# Swapping side chains on a nanobody against a nitrilase family protein

The target was a nitrilase family protein from Bacteroidota.

Target sequence: MSILKVAITQFNIAWKDKQANFTKIEELLAGKQADLVVLPEMFQTGFCTDDAAIAETMEGESIVWIQEFSKEMDAAVCGSLAIKEEGVIYNRLIMASKGEVVGHYDKTHLFGMGGEPEHIAPGSSKVDMVVQDFKIRTTVCYDLRFPYTSFNDSEYDILLNVANWPSARITHWDVLLQARAIENQAYVIACNRVGEQLDKDGKAFYYPGHSSVYSPSGEQLAHSLKEEVIEISLDKKEIETTREKLPFLKDRRM

Starting nanobody: QVQLQESGGGLVQAGGSLRLSCAVSGSIGRINAMGWYRQAPGKQREFVASITSNGLTDYRDSVKGRFTISRDNAKNTVYLQMNSLKPEDTAVYYCNAVIQLPDDEDYAPVYWGQGTQVTVSS

Computed backbone of the complex, before any changes:
Amino acid sequence: MSILKVAITQFNIAWKDKQANFTKIEELLAGKQADLVVLPEMFQTGFCTDDAAIAETMEGESIVWIQEFSKEMDAAVCGSLAIKEEGVIYNRLIMASKGEVVGHYDKTHLFGMGGEPEHIAPGSSKVDMVVQDFKIRTTVCYDLRFPYTSFNDSEYDILLNVANWPSARITHWDVLLQARAIENQAYVIACNRVGEQLDKDGKAFYYPGHSSVYSPSGEQLAHSLKEEVIEISLDKKEIETTREKLPFLKDRRM
Amino acid sequence: QVQLQESGGGLVQAGGSLRLSCAVSGSIGRINAMGWYRQAPGKQREFVASITSNGLTDYRDSVKGRFTISRDNAKNTVYLQMNSLKPEDTAVYYCNAVIQLPDDEDYAPVYWGQGTQVTVSS
């Protein structure tokens, strides 16, 4: 039965300082081994939605970095960043493996209260990606609030969410993650940032982390309230056992 | 108007114990989380422990098993019980709290106390 080693990188993102963020990620993951490395939403700048200049093409420095890092780690590495393509900017989750981009997902539900739609366009498709026999549904931050994005219509094994989810609604984050694991009978891997960030008006938002892993039955297997890397092994047998014992997915109405 | 007041610091011999307290006062709506950080001379402030409103806790690895965070919701107070203290635990200890203000459901800023000195002699 397949085992997936996951490293969830919960860190304090330096605002718009890509090199500092790359260095920080490399330091946190130094000497660690994983099959999948998970980075937060907009891991290289923080959640900056009001400055189109931070957006990169698919050939930009952050894409080159994640490709090289995936080769160095001998792992799939994923996180989201602002990507400009044909004049349109997306909040794009990238997965790189063996030095190449192997897939991407564009955030479907943009955070209107934070001004994200002012410069960023929504994606239009749900995306599953495969790492070592695990099928992974990819979502970004605010997507978590909208069950359609997470609905397990593909028999995925893992629901992945990468985020900058602030303190004011952190109880929604916790409850929704657990609910998504239970209702979809899948592991949930959630990677949030930590730390304080000023918005454009000088208002300070705090990010408490709460990166977590939930089992297909909704058990919390890991959590963090601090800057760290969560290391955990996921067992595909647990998914199979849960679905066999409690065969709820067969009763879905599509 | 929100204030955090630490107490309980002091000088203690290695292997000893201290209990820190931090009380929140002022016009508050809800305390979403409380925590402890520390800063030794010449070092950056570092995470020690945190507790959420629903009782989830986390600790810095070097203090896990020796320190216990707890809260008294009726008094809006967080505690840090520090056992088996080591000279390396010497620092100024700061409490913080993530507090939802009464008139802004979408904003929960972080407030910090002034700090309390803990000194562990060998």

The site spanned loops, strands and helices, including the target's Ser167 to Asp174, Lys203 to Tyr206, and His223 to Glu228. Numbering is sequential along each chain and follows no antibody scheme.

Every structure and outcome here was predicted computationally, and none was tested in the lab. Each design made one or two swaps in the baseline, the best nanobody so far.

## Ser58 and Asn106

Serine in place of Asp58 and asparagine in place of Asp106 made a far poorer predicted binder. Both aspartates had formed salt bridges to the target, Asp58 in CDR2 with Lys226 and Asp106 in CDR3 with Arg169. Neutral replacements could not supply those charge pairs, which may explain why no reliable complex emerged.

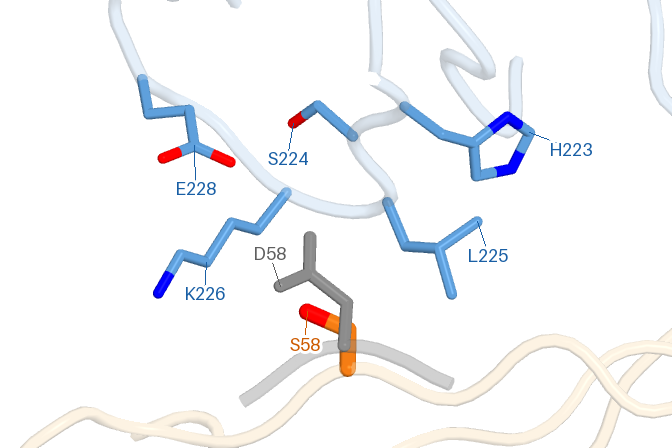
Serine in place of Asp58 near target Leu225 and Lys226, with the old side chain gray, the new one orange and target residues blue. Here and below, any dashes link polar atoms that lie close in one sampled model; the text counts only contacts that most of the models share.

## Thr53 and Asn59

Two CDR2 swaps, threonine in place of Ser53 and asparagine in place of Tyr59, were expected to hurt badly. Ser53 had only grazed target Thr171, and Tyr59 had hydrogen-bonded to target Lys226 through its backbone. The nanobody's placement became uncertain, which those contacts did not readily explain.

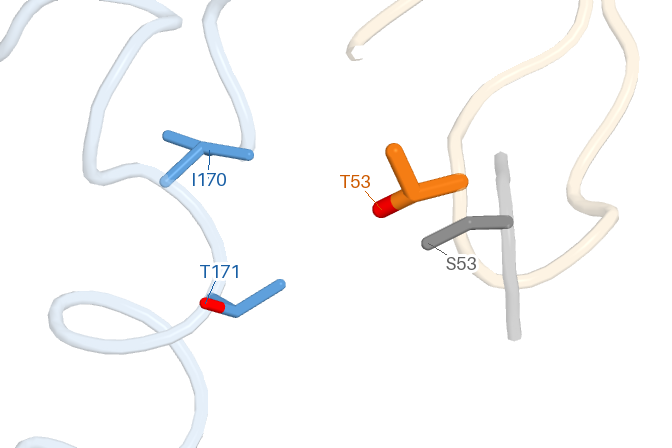
Threonine in place of Ser53, beside target Ile170 and Thr171.

## Phe100 and Glu107

With phenylalanine in place of Gln100 and glutamate in place of Tyr107, both in CDR3, predicted binding fell sharply. Gln100 had just brushed target Ala168, whereas Tyr107 had lain against target Lys203, Ala204 and Phe205. Glutamate may have suited that partly nonpolar surface poorly, but with two swaps and no dependable structure, the cause stayed open.

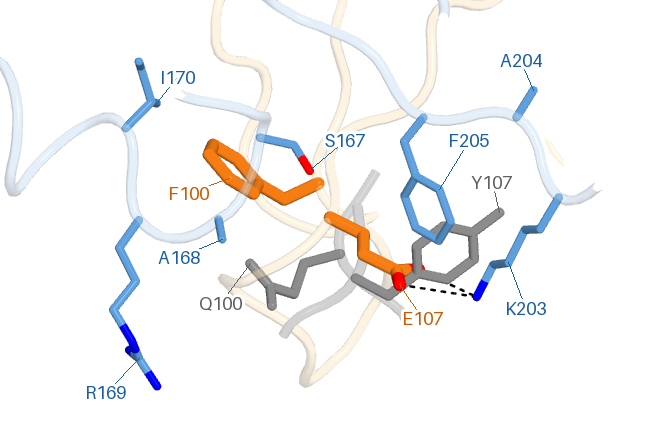
Glutamate in place of Tyr107 and phenylalanine in place of Gln100, with target Ala168, Lys203 and Phe205.

## Val56 and Tyr58

Valine in place of Leu56 and tyrosine in place of Asp58 gave a much poorer predicted binder, with no trustworthy placement. In CDR2, Leu56 had rested on target His223, while Asp58 had both paired with target Lys226 and hydrogen-bonded to the backbone of target Leu225. Valine's shorter reach or tyrosine's uncharged bulk could have disrupted this patch.

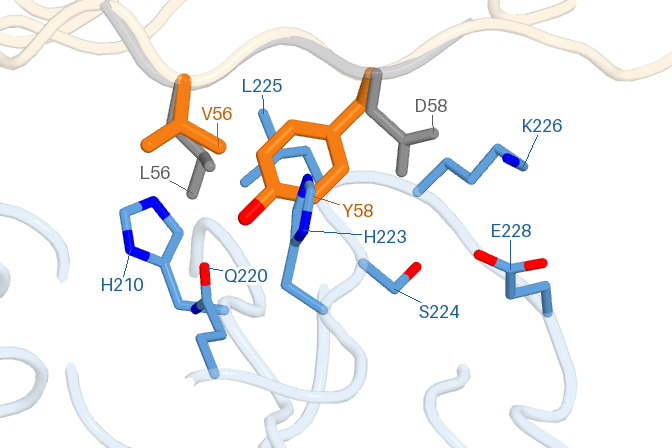
Tyrosine in place of Asp58 and valine in place of Leu56, overlaid on the baseline's pose near target His223 to Lys226.

## Ser58 and Ser105

Serines in place of Asp58 and Glu105 were also expected to hurt greatly, and no convincing complex formed. Glu105 in CDR3 had bonded to target Arg169 through its backbone, something serine could in principle do too. That made the loss of Asp58's salt bridge the likelier cause.

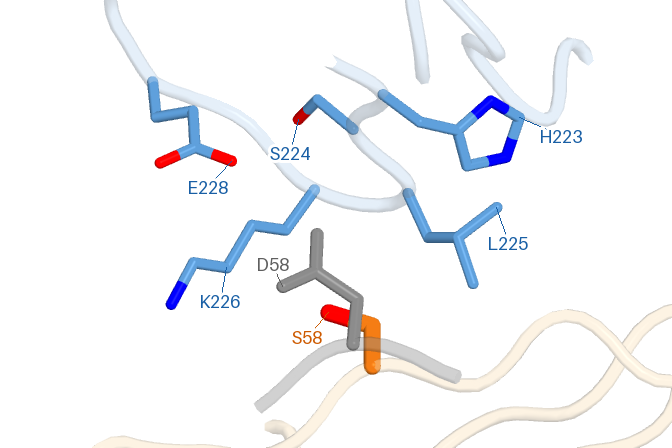
Serine in place of Asp58, with target Leu225, Lys226 and Glu228.

## Phe59 and Ser108

Phenylalanine in place of Tyr59 and serine in place of Ala108 produced a better predicted binder, which replaced the starting nanobody as the baseline. Phe59 kept an aromatic ring and the backbone hydrogen bond to target Lys226.

In CDR3, Ala108 had touched target Ser167 and Ala168, bonding to Ser167 through its backbone. Ser108 still leaned on Ser167 but bonded to the backbone of Ala168 instead. A small hydroxyl plausibly suited this polar edge, though neither swap was tested alone.

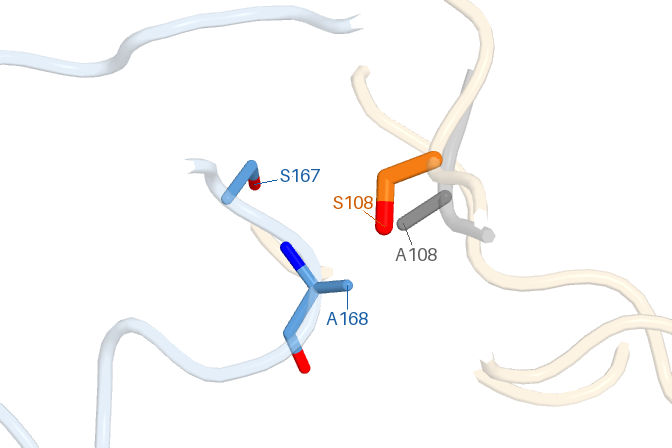
Serine in place of Ala108, beside target Ser167 and Ala168.

## Asp32

Aspartate in place of Asn32, in CDR1, was expected to help and was carried forward. Both residues hydrogen-bonded to target Ser167. Aspartate has nearly the same shape as asparagine, and its charged carboxylate may have been a stronger acceptor for that bond.

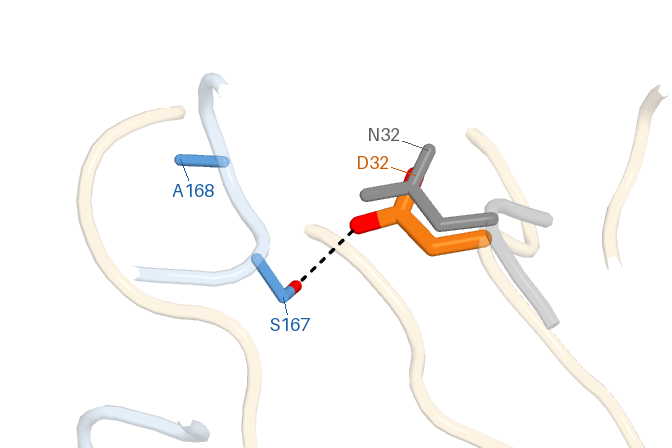
Aspartate in place of Asn32, near target Ser167 and Ala168.

## Phe56 and Glu58

A design with phenylalanine in place of Leu56 and glutamate in place of Asp58 was a far poorer predicted binder and could not be placed reliably. Both swaps kept the general chemistry but added size. The ring may have crowded target His223, or the longer acid may have missed Asp58's fit against target Leu225 and Lys226.

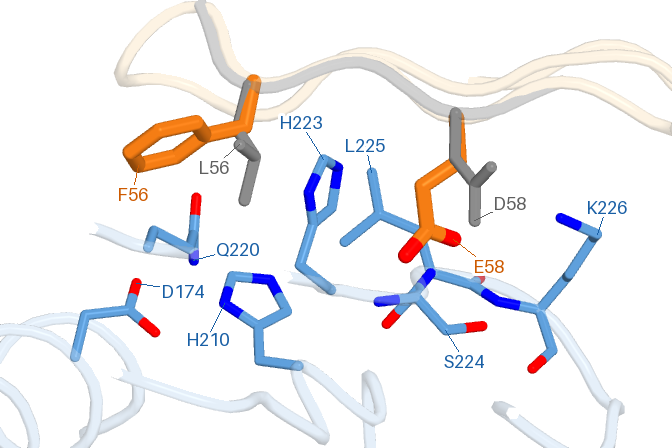
Glutamate in place of Asp58 and phenylalanine in place of Leu56, overlaid on the baseline's pose near target His223 to Lys226.

## Ser58 and Glu106

Serine in place of Asp58, now with glutamate in place of Asp106, was expected to hurt severely. Position 106 kept the charge that had paired with target Arg169, yet the complex was again uncertain. Suspicion returned to the missing salt bridge with target Lys226, although glutamate's extra length could have contributed.

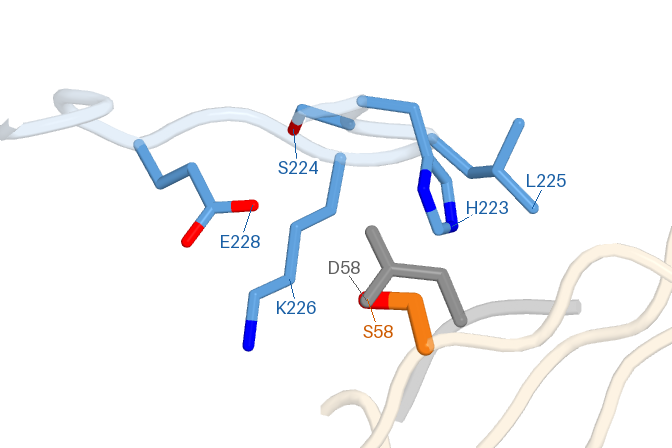
Serine in place of Asp58, alongside target Ser224, Leu225 and Lys226.

## Met59 and Phe107

Methionine in place of Phe59 and phenylalanine in place of Tyr107 yielded a poorer predicted binder. Met59 preserved the backbone bond to target Lys226. In the baseline, Tyr107 had hydrogen-bonded to target Asp199. Phe107, lacking the hydroxyl, lost that bond and stayed against only target Lys203 and Phe205. The nanobody's Asp32 also lost its bond to target Ser167, so the cost may have been spread across loops.

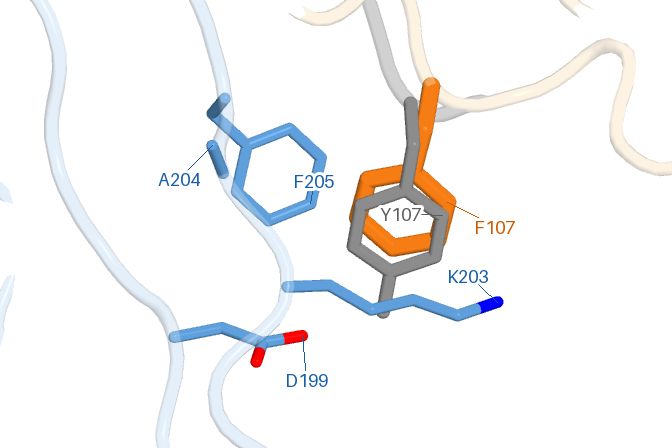
Phenylalanine in place of Tyr107, with target Asp199, Lys203 and Phe205.

## Ala52 and Gly107

Alanine in place of Thr52 and glycine in place of Tyr107 made a better predicted binder, and both joined the baseline. Each gave up contact. Ala52 in CDR2 only skimmed target Leu225, where threonine had packed, and Gly107 lost the bond to target Asp199 and scarcely reached Lys203 to Phe205.

New hydrogen bonds appeared elsewhere, from the nanobody's Arg30 to the backbone of target Ala168, its Asn54 to target Asp174, and its Ser108 to the backbone of target Tyr206. Smaller residues, perhaps aided by glycine's flexibility, may have let the loops settle differently.

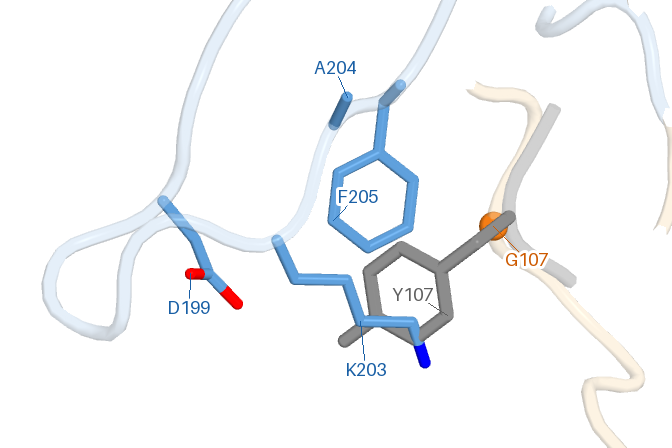
Glycine in place of Tyr107, with target Asp199 and Lys203 to Phe205.

## Val57

Valine in place of Thr57 left predicted binding about the same, so the baseline stood. Either residue at this CDR2 position bonded to target His223 through its backbone, suggesting that threonine's hydroxyl was dispensable.

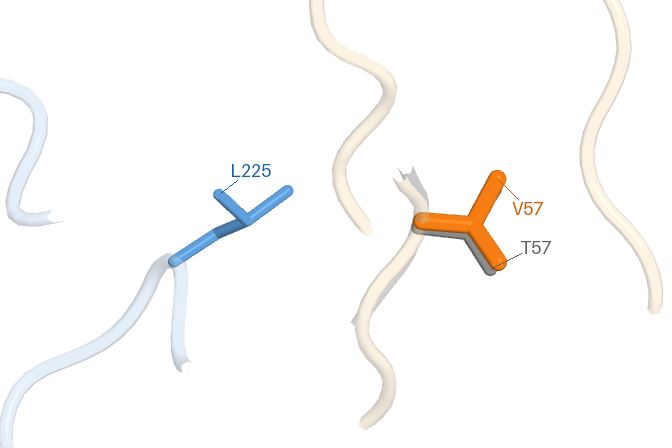
Valine in place of Thr57, near target Leu225.

## Ser54 and Arg100

Serine in place of Asn54 and arginine in place of Gln100 were expected to make little difference and were not kept. The shorter Ser54 lost CDR2's bond to target Asp174. Arg100 settled against target Ala168, while the nanobody's Arg30 lost its bond there. Gains and losses may have cancelled, or each may have been minor.

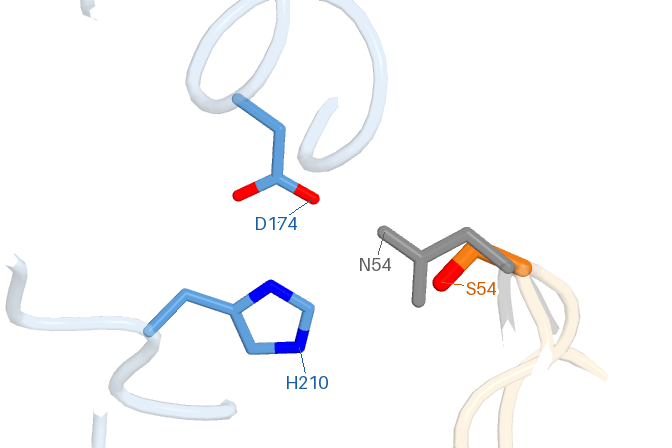
Serine in place of Asn54, with target Asp174 and His210.

## Gln32

With glutamine in place of Asp32, predicted binding hardly moved, and the baseline kept aspartate. Gln32 rested against target Ser167 without the hydrogen bond. Neither that bond nor the charge therefore seemed essential, leaving aspartate's earlier advantage over asparagine only partly explained.

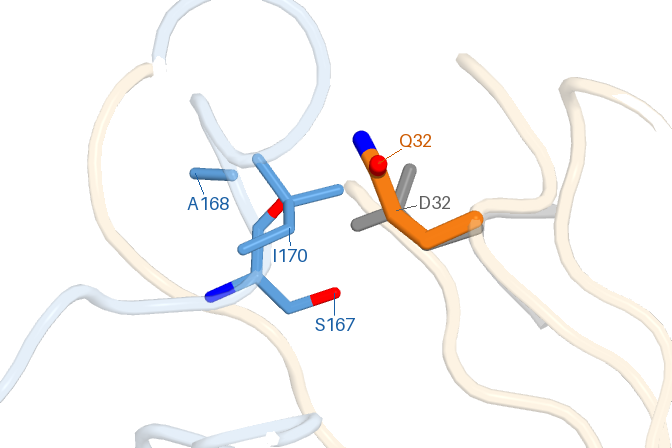
Glutamine in place of Asp32, near target Ser167, Ala168 and Ile170.

## Ala54 and Thr108

Alanine in place of Asn54 and threonine in place of Ser108 gave a comparable predicted binder and were set aside. Ala54 lost the bond to target Asp174. Thr108 retained the bonds to the backbones of target Ala204 and Tyr206 and added packing against Ser167 and Ala168. The nanobody's Leu56 also reached target Leu225, and its Val110 backbone bonded to target Glu196, all without a net gain.

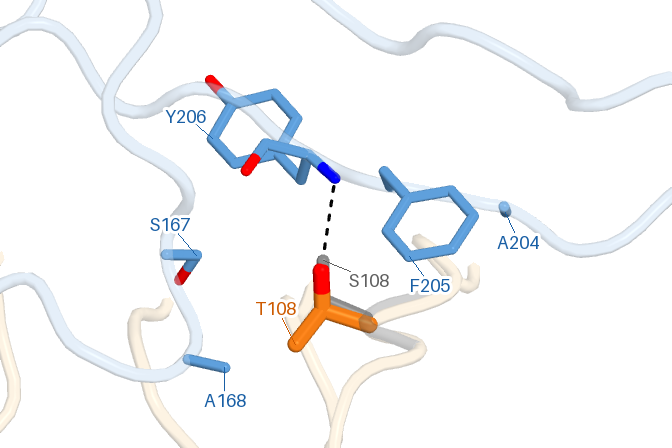
Threonine in place of Ser108, among target Ser167, Ala168, Ala204 and Tyr206.

## Val53 and Glu57

Valine in place of Ser53 and glutamate in place of Thr57 were expected neither to help nor to hurt, leaving the baseline unchanged. Position 53 still only grazed target Thr171, and position 57 kept its backbone bond to target His223. Neither side chain appeared to contribute much.

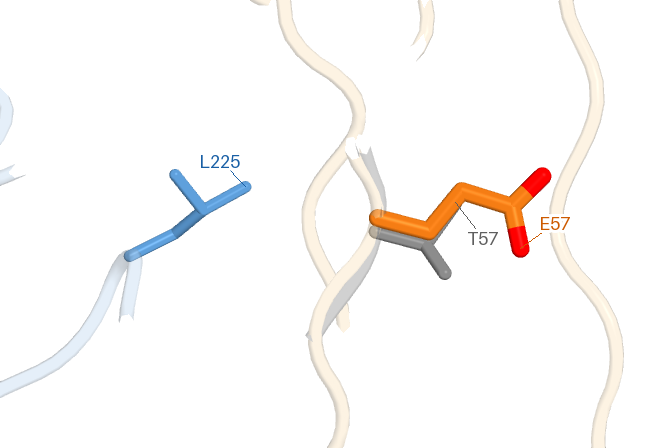
Glutamate in place of Thr57, near target Leu225.

## Tyr52 and His110

Tyrosine in place of Ala52 and histidine in place of Val110 made a far poorer predicted binder with no dependable pose. Ala52 had sat just within reach of target His210 and Leu225, where a large ring may not have fitted. Val110 in CDR3 had nestled against target Glu196 and Tyr206, packing that the bigger, more polar histidine could have disturbed.

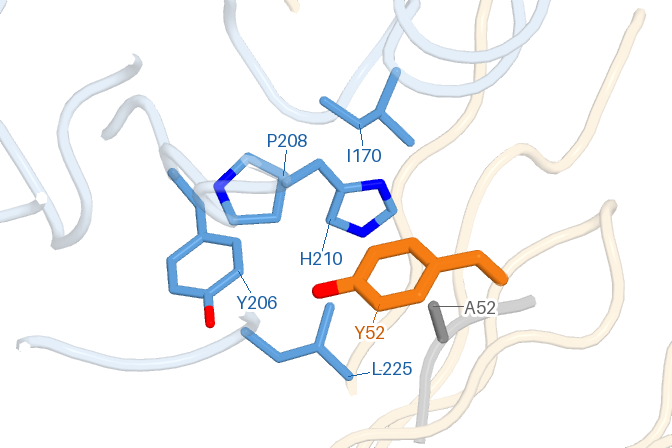
Tyrosine in place of Ala52, with target Tyr206, His210 and Leu225.

## The resulting nanobody

The best design was the one that introduced Ala52 and Gly107 on top of Phe59, Ser108 and Asp32. It was a far better predicted binder than the start, with a confidently modelled interface.

Final sequence: QVQLQESGGGLVQAGGSLRLSCAVSGSIGRIDAMGWYRQAPGKQREFVASIASNGLTDFRDSVKGRFTISRDNAKNTVYLQMNSLKPEDTAVYYCNAVIQLPDDEDGSPVYWGQGTQVTVSS

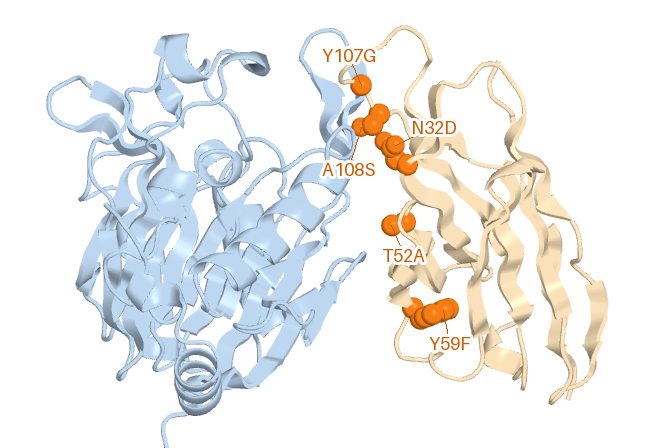
The final complex, with the target pale blue, the nanobody pale orange and side chains that differ from the start as orange spheres.

## What this target wanted

The predictions favored aspartate at nanobody position 58, where a short acid paired with target Lys226 and hydrogen-bonded to Ser224 and the Leu225 backbone. Every design that replaced it fared far worse, though each carried a second swap. Around it, the nanobody's Phe47, Ser50 and Leu56 supplied packing, and the best designs kept an aromatic ring at 59.

In CDR3, the favored design paired Asp104 and Asp106 with target Lys203 and Arg169, and set Val98 and Val110 against target Tyr206. A small hydroxyl side chain at 108, serine or threonine, suited the target's backbone. Small residues at 52 and 107 were favored together, as was aspartate or glutamine at 32 in CDR1. Nanobody positions 53, 54 and 57 showed room for variation.

The predictions argued against replacing Asp58 and, less certainly because the swaps came in pairs, against bulkier residues at 52, 56 or 110 and an acid at 107.